A binder for this site on the bacterial system killer suppression protein has to handle two kinds of chemistry at once. The largely helical surface mixes phenylalanine, methionine and isoleucine with charged side chains of both signs, so covering the greasy parts also means accommodating their polar neighbours. All structures and binding outcomes here were computed, and none came from an assay.

The target: MDINFATQKLTKIFNSEKLLRKEYGSENVRIIIRRMMVLRAAPTLEDVSHRPPERRHELKRARKGKFTVDLKQPYRLIFKPNHKPLPKKDDGGIDIKRVTAITILGVEDYH

The starting nanobody: QVQLVESGGGLVQPGRSLRLSCAASGYDDEEHLDAWYRQAPGKQRELVASIFSDDLIKYADSVKGRFTISRDNGKNTVYLQMNSLKPEDTAVYYCNVGWDIYWGQGTQVTVSS

Backbone model:
């Protein structure tokens, strides 16, 4: 999938191993890179596994339409589809089979 | 400013080999994400291979077992060794650094039977 970043700060951080370590810790650097490589190689969001280690899932309620993949617990990588209009199924849910571009929103703690 | 210079493209017969090089300048990172993409006429650009380290490498299914990505950090150069070339490998090959932000100008690879 095509990947961009929500801010220039995120673009700088994610394109620097040193800044990734500083921002998210040494344990997460290699995992973040591995997850990002999986996301970029996947043709669509459906091709990103909902099973371990990625555990791709959609967030609920006020964060509906945003997705995560697991990092080292308790952290996760959060992103959203980068389409206008958003590809929708007949039930109004996002059609992940047609998501081919995403925007990285950052790294979060599950807490 | 990051600059990328590709070389090693050309016209070859099916079953032959080519080695692409991408020399990068303007980096200050010890390890960085490097990739090769290709674009055939009338097709979308596709990821061919990517490398962060010797144990963190990904390939497109269409090139697995035939292509090898490698990096020489001393020369700040990324290579794509392309073996057993097929007509369907005909494309412009682009090197990329980072998450789709730095791109080379491309090198033409033509595999003609």
């Amino acid at each position: 999938m095509d990947i961009n970043f929500a801010t220039q700060k995120l673009t700088k951080i994610f394109n620097s191993e040193k800044l990734l370590r500083k921002e998210y810790g040494s344990e997460n650097v290699r995992i973040i890179i591995r997850r990002m490589m999986v996301l970029r190689a996947a043709p669509t969001l459906e091709d990103v596994s909902h099973r371990p280690p990625e555990r791709r899932h959609e967030l609920k309620r006020a964060r509906k339409g945003k997705f995560t993949v697991d990092l080292k617990q308790p952290y996760r990588l959060i992103f959203k589809p980068n389409h206008k209009p958003l590809p929708k199924k007949d039930d109004g849910g996002i059609d992940i089979k047609r998501v081919t571009a995403i925007t990285i929103l950052g790294v979060e703690d599950y807490h | 400013q990051v600059q990328l210079v590709e070389s090693g493209g050309g016209l070859v017969q099916p079953g032959r080999s080519l080695r692409l090089s991408c020399a990068a300048s303007g980096y200050d990172d010890e390890e960085h994400l490097d990739a090769w993409y290709r674009q055939a006429p009338g097709k979308q650009r596709e990821l061919v291979a990517s490398i962060f380290s010797d144990d963190l490498i990904k390939y497109a299914d269409s090139v697995k077992g035939r292509f090898t990505i490698s990096r020489d950090n001393g020369k700040n150069t990324v290579y794509l060794q392309m073996n057993s070339l097929k007509p369907e490998d005909t494309a412009v090959y682009y090197c990329n650094v980072g998450w789709d932000i730095y791109w080379g100008q491309g090198t033409q690879v033509t595999v003609s039977s």

Residues are numbered sequentially along each chain, not by an antibody scheme. Mutations always refer to the binder, and each variant was built on and compared with the best design so far, the incumbent.

## Variant 1: I57T and D100N

Together, I57T and D100N enhanced predicted affinity, and both were kept. In CDR2, position 57 only grazed target M37 with either side chain. In CDR3, N100 gave up the aspartate's salt bridge to target R40 for light contact with I3 and R40, and binder Y37 lost its hydrogen bond to R40. These contacts do not explain the gain.

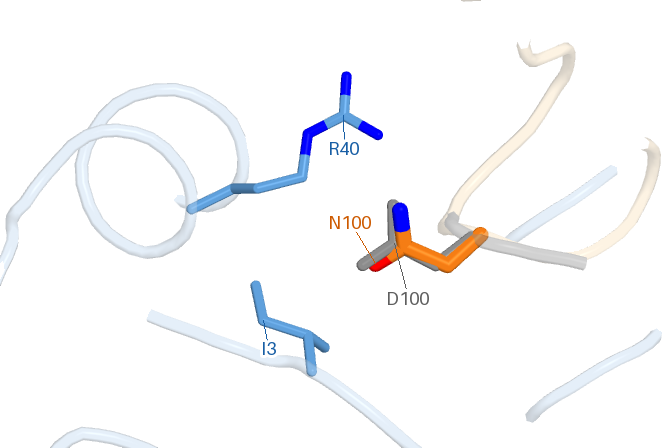
D100N beside target I3 and R40, with the old side chain gray, the new one orange and target residues blue. The close-ups each come from a single predicted structure, whose polar contacts are dashed; the text goes by what most predictions agree on, which may be fewer bonds.

## Variant 2: S53W

CDR2 next received S53W, and the computed outcome was a steep decline. Serine had brushed target R30, whereas tryptophan lay against E17 and hydrogen-bonded to it. Meanwhile binder D55 lost its salt bridge to R30, G98 its backbone hydrogen bond to R40, and L33 its packing with M37. The large ring probably unsettled the surrounding fit.

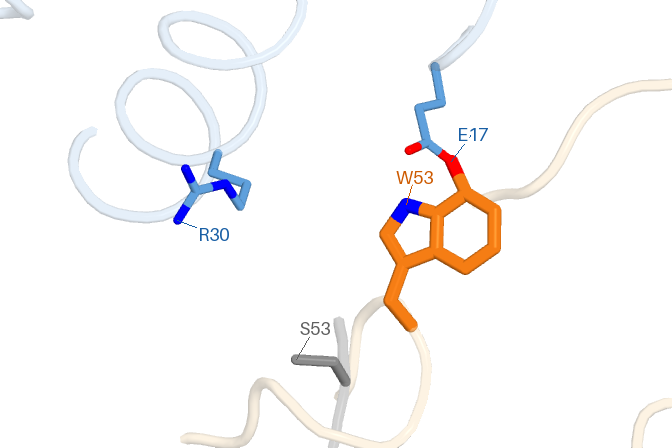
S53W with target E17 and R30.

## Variant 3: S50T, F52W and W99Y

Against the incumbent, S50T with F52W and W99Y lost heavily on predicted affinity. T50 remained peripheral, and W52 added contact with target M37. In CDR3, W99 had nestled among target F5, F14, I33, M36, M37 and R40; tyrosine reached I3 but lost F14, I33 and M37, including the hydrogen bond to the F14 backbone. That loss is a plausible cause, though it was not isolated.

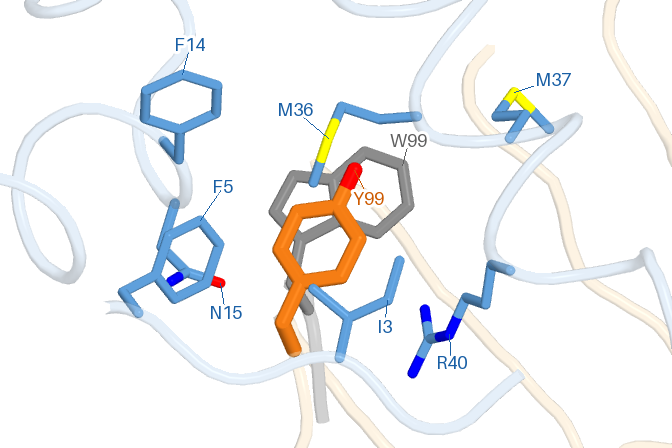
W99Y among target I3, F5, F14, N15, M36, M37 and R40.

## Variant 4: G98K

Scoring G98K suggested poorer binding. The CDR3 glycine had hydrogen-bonded to target R40 through its backbone. Lysine lost that bond and rested against N15, so a side chain here may disturb the loop's placement.

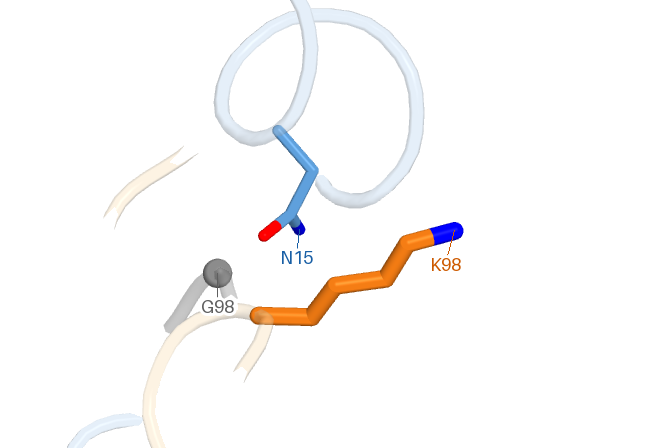
G98K beside target N15.

## Variant 5: G98T

The G98T substitution sharply reduced predicted affinity. Threonine likewise traded the R40 bond for contact with target N15, and neighbouring W99 lost its packing with F14. Since a small, uncharged residue also fared badly, glycine's compactness or backbone freedom probably mattered.

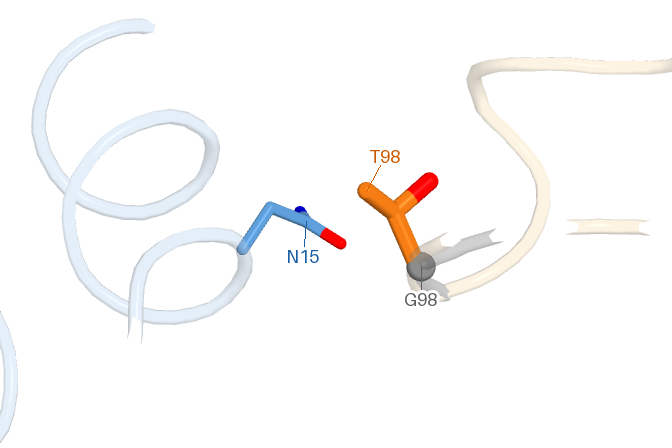
G98T beside target N15.

## Variant 6: E31D, L33V and K58Y

The binder received E31D, L33V and K58Y, and modelled binding improved, making this the incumbent. In CDR1, D31 touched target E17 but kept the like-charge pairing, while V33 withdrew from M37 and only skimmed I33 and R40. In CDR2, Y58 lay against A41, where lysine had met M37. An aromatic ring suits a small hydrophobic neighbour, but no single mutation can take the credit.

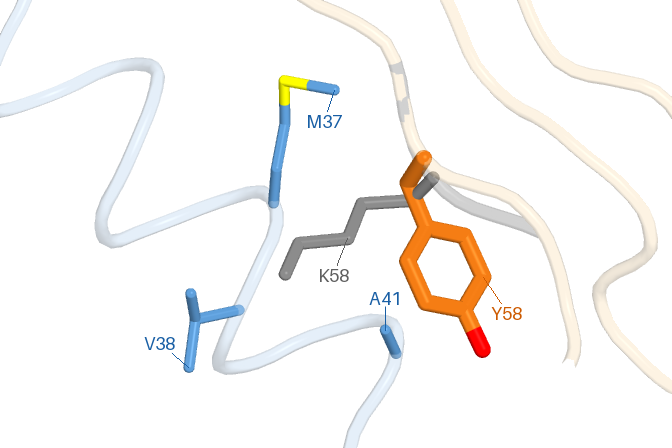
K58Y with target M37, V38 and A41.

## Variant 7: S50R

The S50R variant fell far behind the incumbent in predicted affinity. Serine had sat at the fringe of target M37 and R40, and with arginine no reliable complex emerged. Crowding and repulsion from R40 are possible reasons.

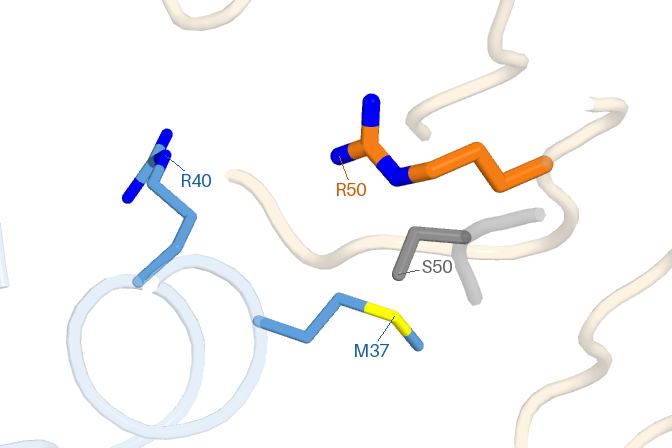
S50R near target M37 and R40.

## Variant 8: W99F

Scoring W99F suggested much poorer binding, and the binder could not be placed with confidence. Phenylalanine is smaller than tryptophan and lacks the ring NH that could donate a hydrogen bond to the target's F14 backbone. Aromatic character alone apparently did not suffice.

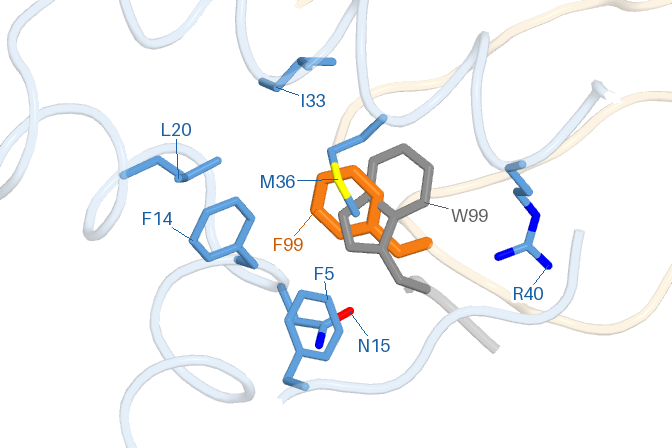
W99F with target F5, F14, N15, L20, I33, M36 and R40.

## Variant 9: D31Y

The D31Y substitution was roughly neutral for predicted affinity and was not kept. Tyrosine removed the like charge beside target E17, spread over N15, S16, E17 and I33, and hydrogen-bonded to the F14 backbone. A longer list of contacts did not make a better design.

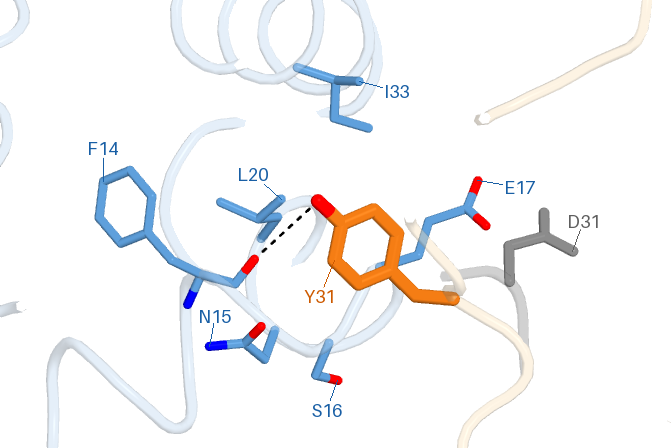
D31Y among target F14, N15, S16, E17, L20 and I33.

## Variant 10: D54S and L56I

CDR2 received D54S and L56I, with essentially no change in computed binding, so the incumbent stayed. Position 54 had no lasting target contact either way. I56 preserved leucine's packing with target R34 and M37 and added R30, consistent with tolerance for a similar aliphatic residue.

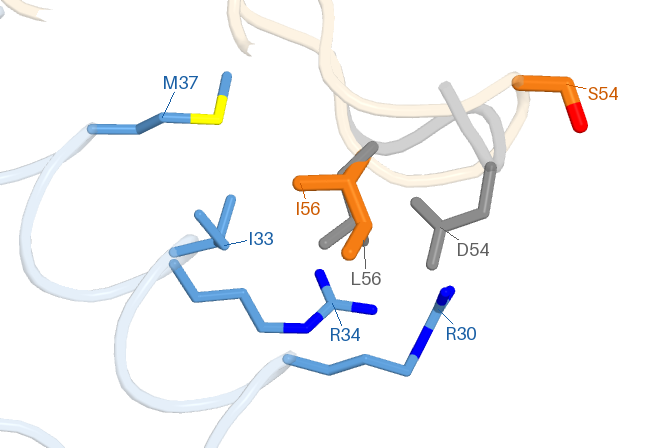
L56I and D54S, with target R30, I33, R34 and M37.

## Variant 11: F52L

Against the incumbent, F52L lost by a wide margin on predicted affinity. Both side chains pressed against target I33, so the contacts leave the drop unexplained. The flat ring may provide a fit that leucine cannot.

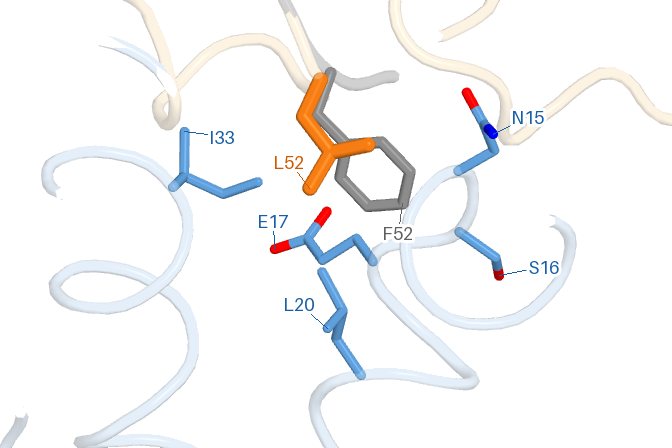
F52L with target N15, S16, E17, L20 and I33, the old binder overlaid on the new pose.

## Variant 12: V33L, S53G and L56I

Scoring V33L with S53G and L56I suggested weaker binding. L33 regained contact with target M37, I56 again added R30, and position 53 stayed clear of the target. No lost interaction clearly accounts for the decline.

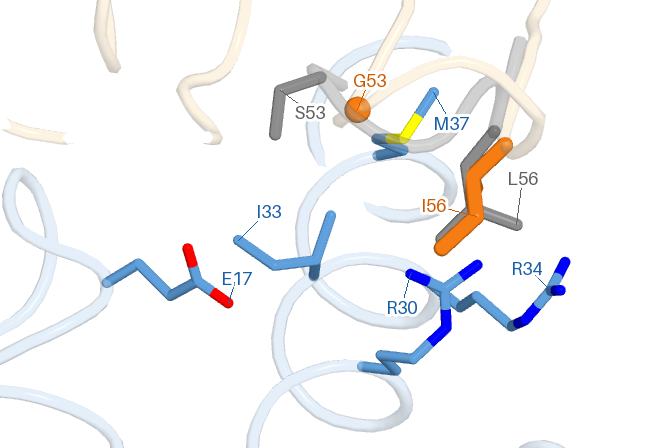
L56I and S53G, with target E17, R30, I33, R34 and M37.

## Variant 13: E30S, V33L and L56I

Combining E30S, V33L and L56I reduced predicted affinity. L33 and I56 behaved as before, while S30 in CDR1 lost glutamate's packing and hydrogen bond with target K18. Binder D29 gained a bond to the E17 backbone, but L47 left R40. V33L featured in this decline and the previous one, whereas L56I had also appeared in a tie, which tentatively favors valine at 33.

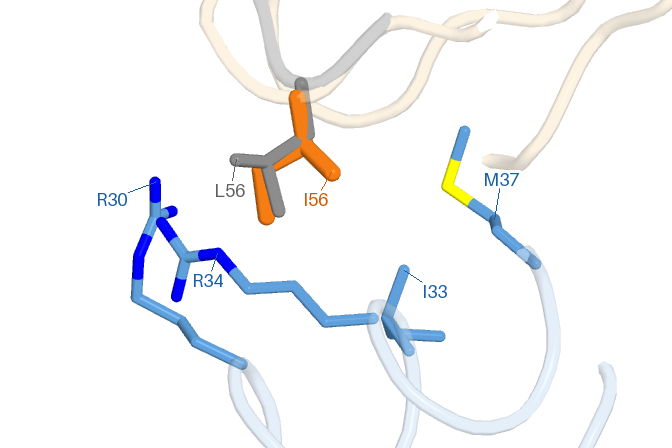
L56I with target R30, I33, R34 and M37.

## Variant 14: V33R and S50T

The binder received V33R and S50T, and modelled binding declined severely. It adopted a different pose, with R33 meeting target N15 instead of I33 and R40, and T50 out of steady contact. A long cationic side chain may fit poorly so near R40, though the mutations were not separated.

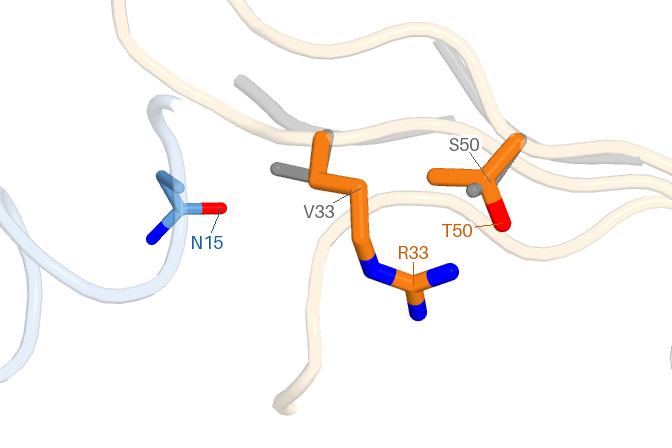
V33R and S50T with target N15, the old binder overlaid on the new pose.

## Variant 15: D31N, S50G and G98F

The variant carrying D31N, S50G and G98F trailed the incumbent badly in predicted affinity. N31 made a backbone hydrogen bond with target E17, G50 only grazed M37, and F98 exchanged the R40 bond for contact with N15. The pose shifted, separating binder N96 from R40 and Y58 from A41. This echoed the earlier replacements of G98.

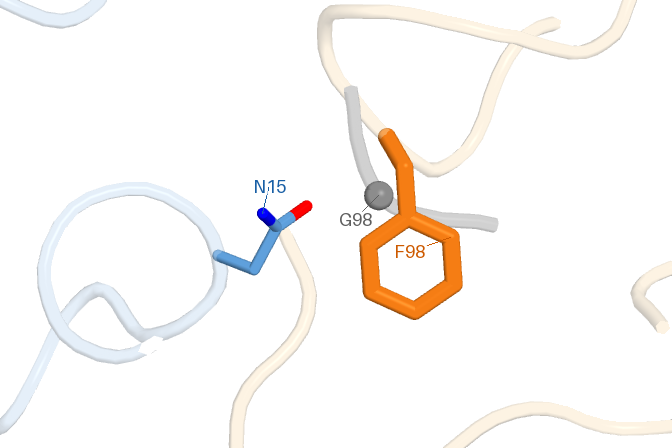
G98F beside target N15.

## Variant 16: S50E, W99F and N100D

Scoring S50E with W99F and N100D suggested far poorer binding. Acidic residues at 50 and 100 might have complemented target R40, but no trustworthy pose was found. W99F alone had done the same, so little can be concluded about the acids.

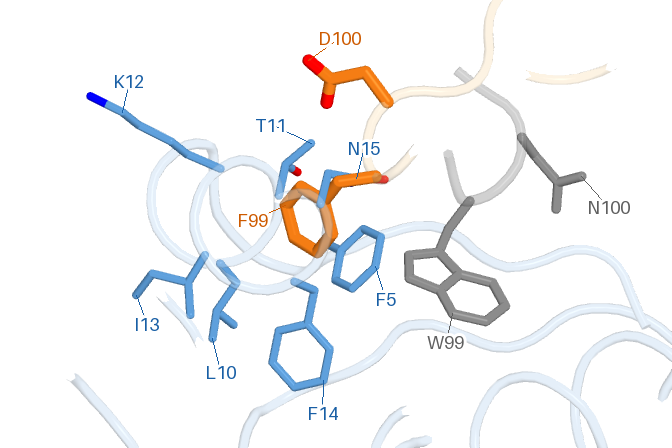
W99F and N100D with target F5 and L10 through N15, the variant overlaid on the earlier design's pose.

## Variant 17: D31R

The D31R substitution enhanced predicted affinity and became the incumbent. Arginine stayed against target E17 and replaced the like-charge pairing with a salt bridge. Binder S50 gained a hydrogen bond to R40 and L56 reached I33, although I101 left N15. Because neutral tyrosine had only tied, the opposite charge probably supplied the benefit.

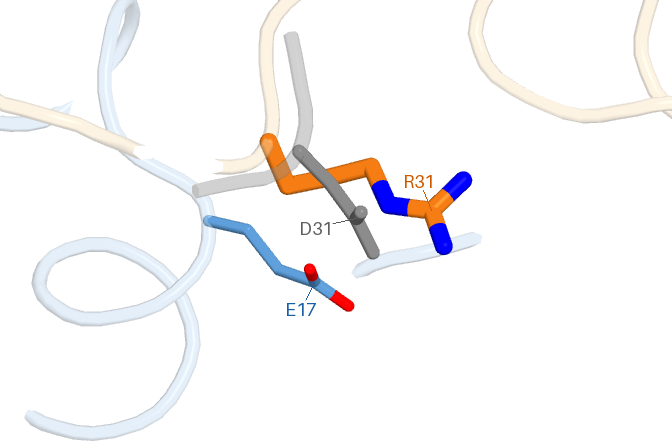
D31R beside target E17.

## Variant 18: F52R

The binder received F52R, and computed binding dropped steeply. Arginine touched target I33 and M37 but lost phenylalanine's contact with E17. The binder's D55 salt bridge to R30, S50 hydrogen bond to R40 and R31 packing with E17 also disappeared. As with leucine, the result suggests that this position prefers the phenyl ring.

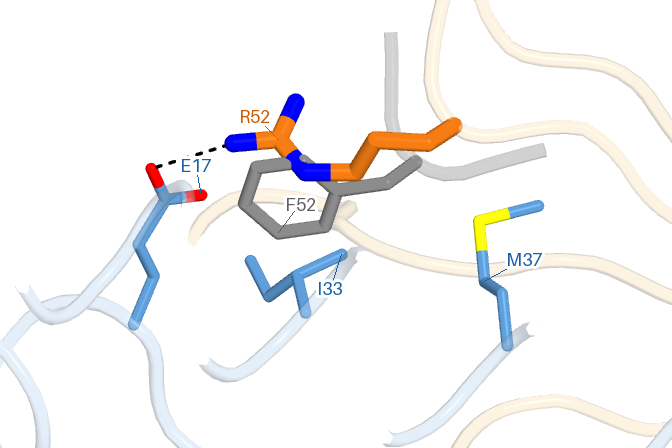
F52R with target E17, I33 and M37.

## The resulting design

The best design overall was variant 17, which differed from the start by E31R, L33V, I57T, K58Y and D100N. It was predicted to bind far better than the starting nanobody, with a confidently modelled interface.

Its sequence: QVQLVESGGGLVQPGRSLRLSCAASGYDDERHVDAWYRQAPGKQRELVASIFSDDLTYYADSVKGRFTISRDNGKNTVYLQMNSLKPEDTAVYYCNVGWNIYWGQGTQVTVSS

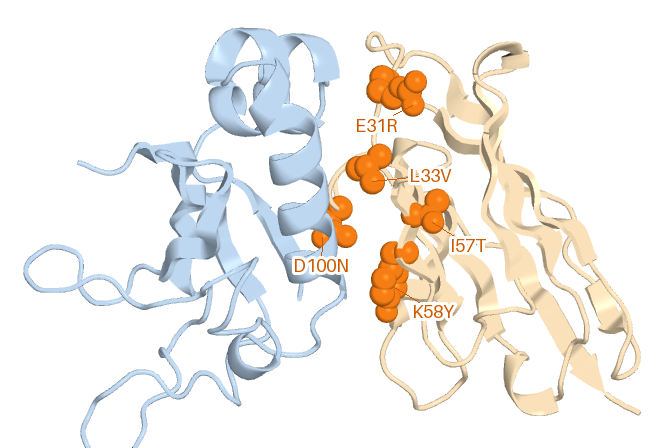
The final complex, with the target pale blue, the binder pale orange and side chains that differ from the start as orange spheres.

The predictions favored a hydrophobic centre with well-matched polar partners around it. On the binder, that meant tryptophan at 99 against target F5, F14, I33, M36 and M37, with hydrogen bonds to F14 and N15. Phenylalanine at 52 covered I33, an aliphatic residue at 56 met R34 and M37, and Y58 and framework L47 lay over A41.

Among the target's charges, E17 was best matched by arginine at 31, and R30 paired with D55. Target R40 was held by neutral hydrogen-bond partners: S50, N96 and the backbone of G98. Asparagine at 100 bonded to the target's I3 backbone, and valine was tentatively preferred at 33.

The predictions argued against any side chain tried at 98, smaller rings at 99, leucine or arginine at 52, arginine at 50 and tryptophan at 53. New contacts were seldom worth having when they displaced the ones already holding the binder in position.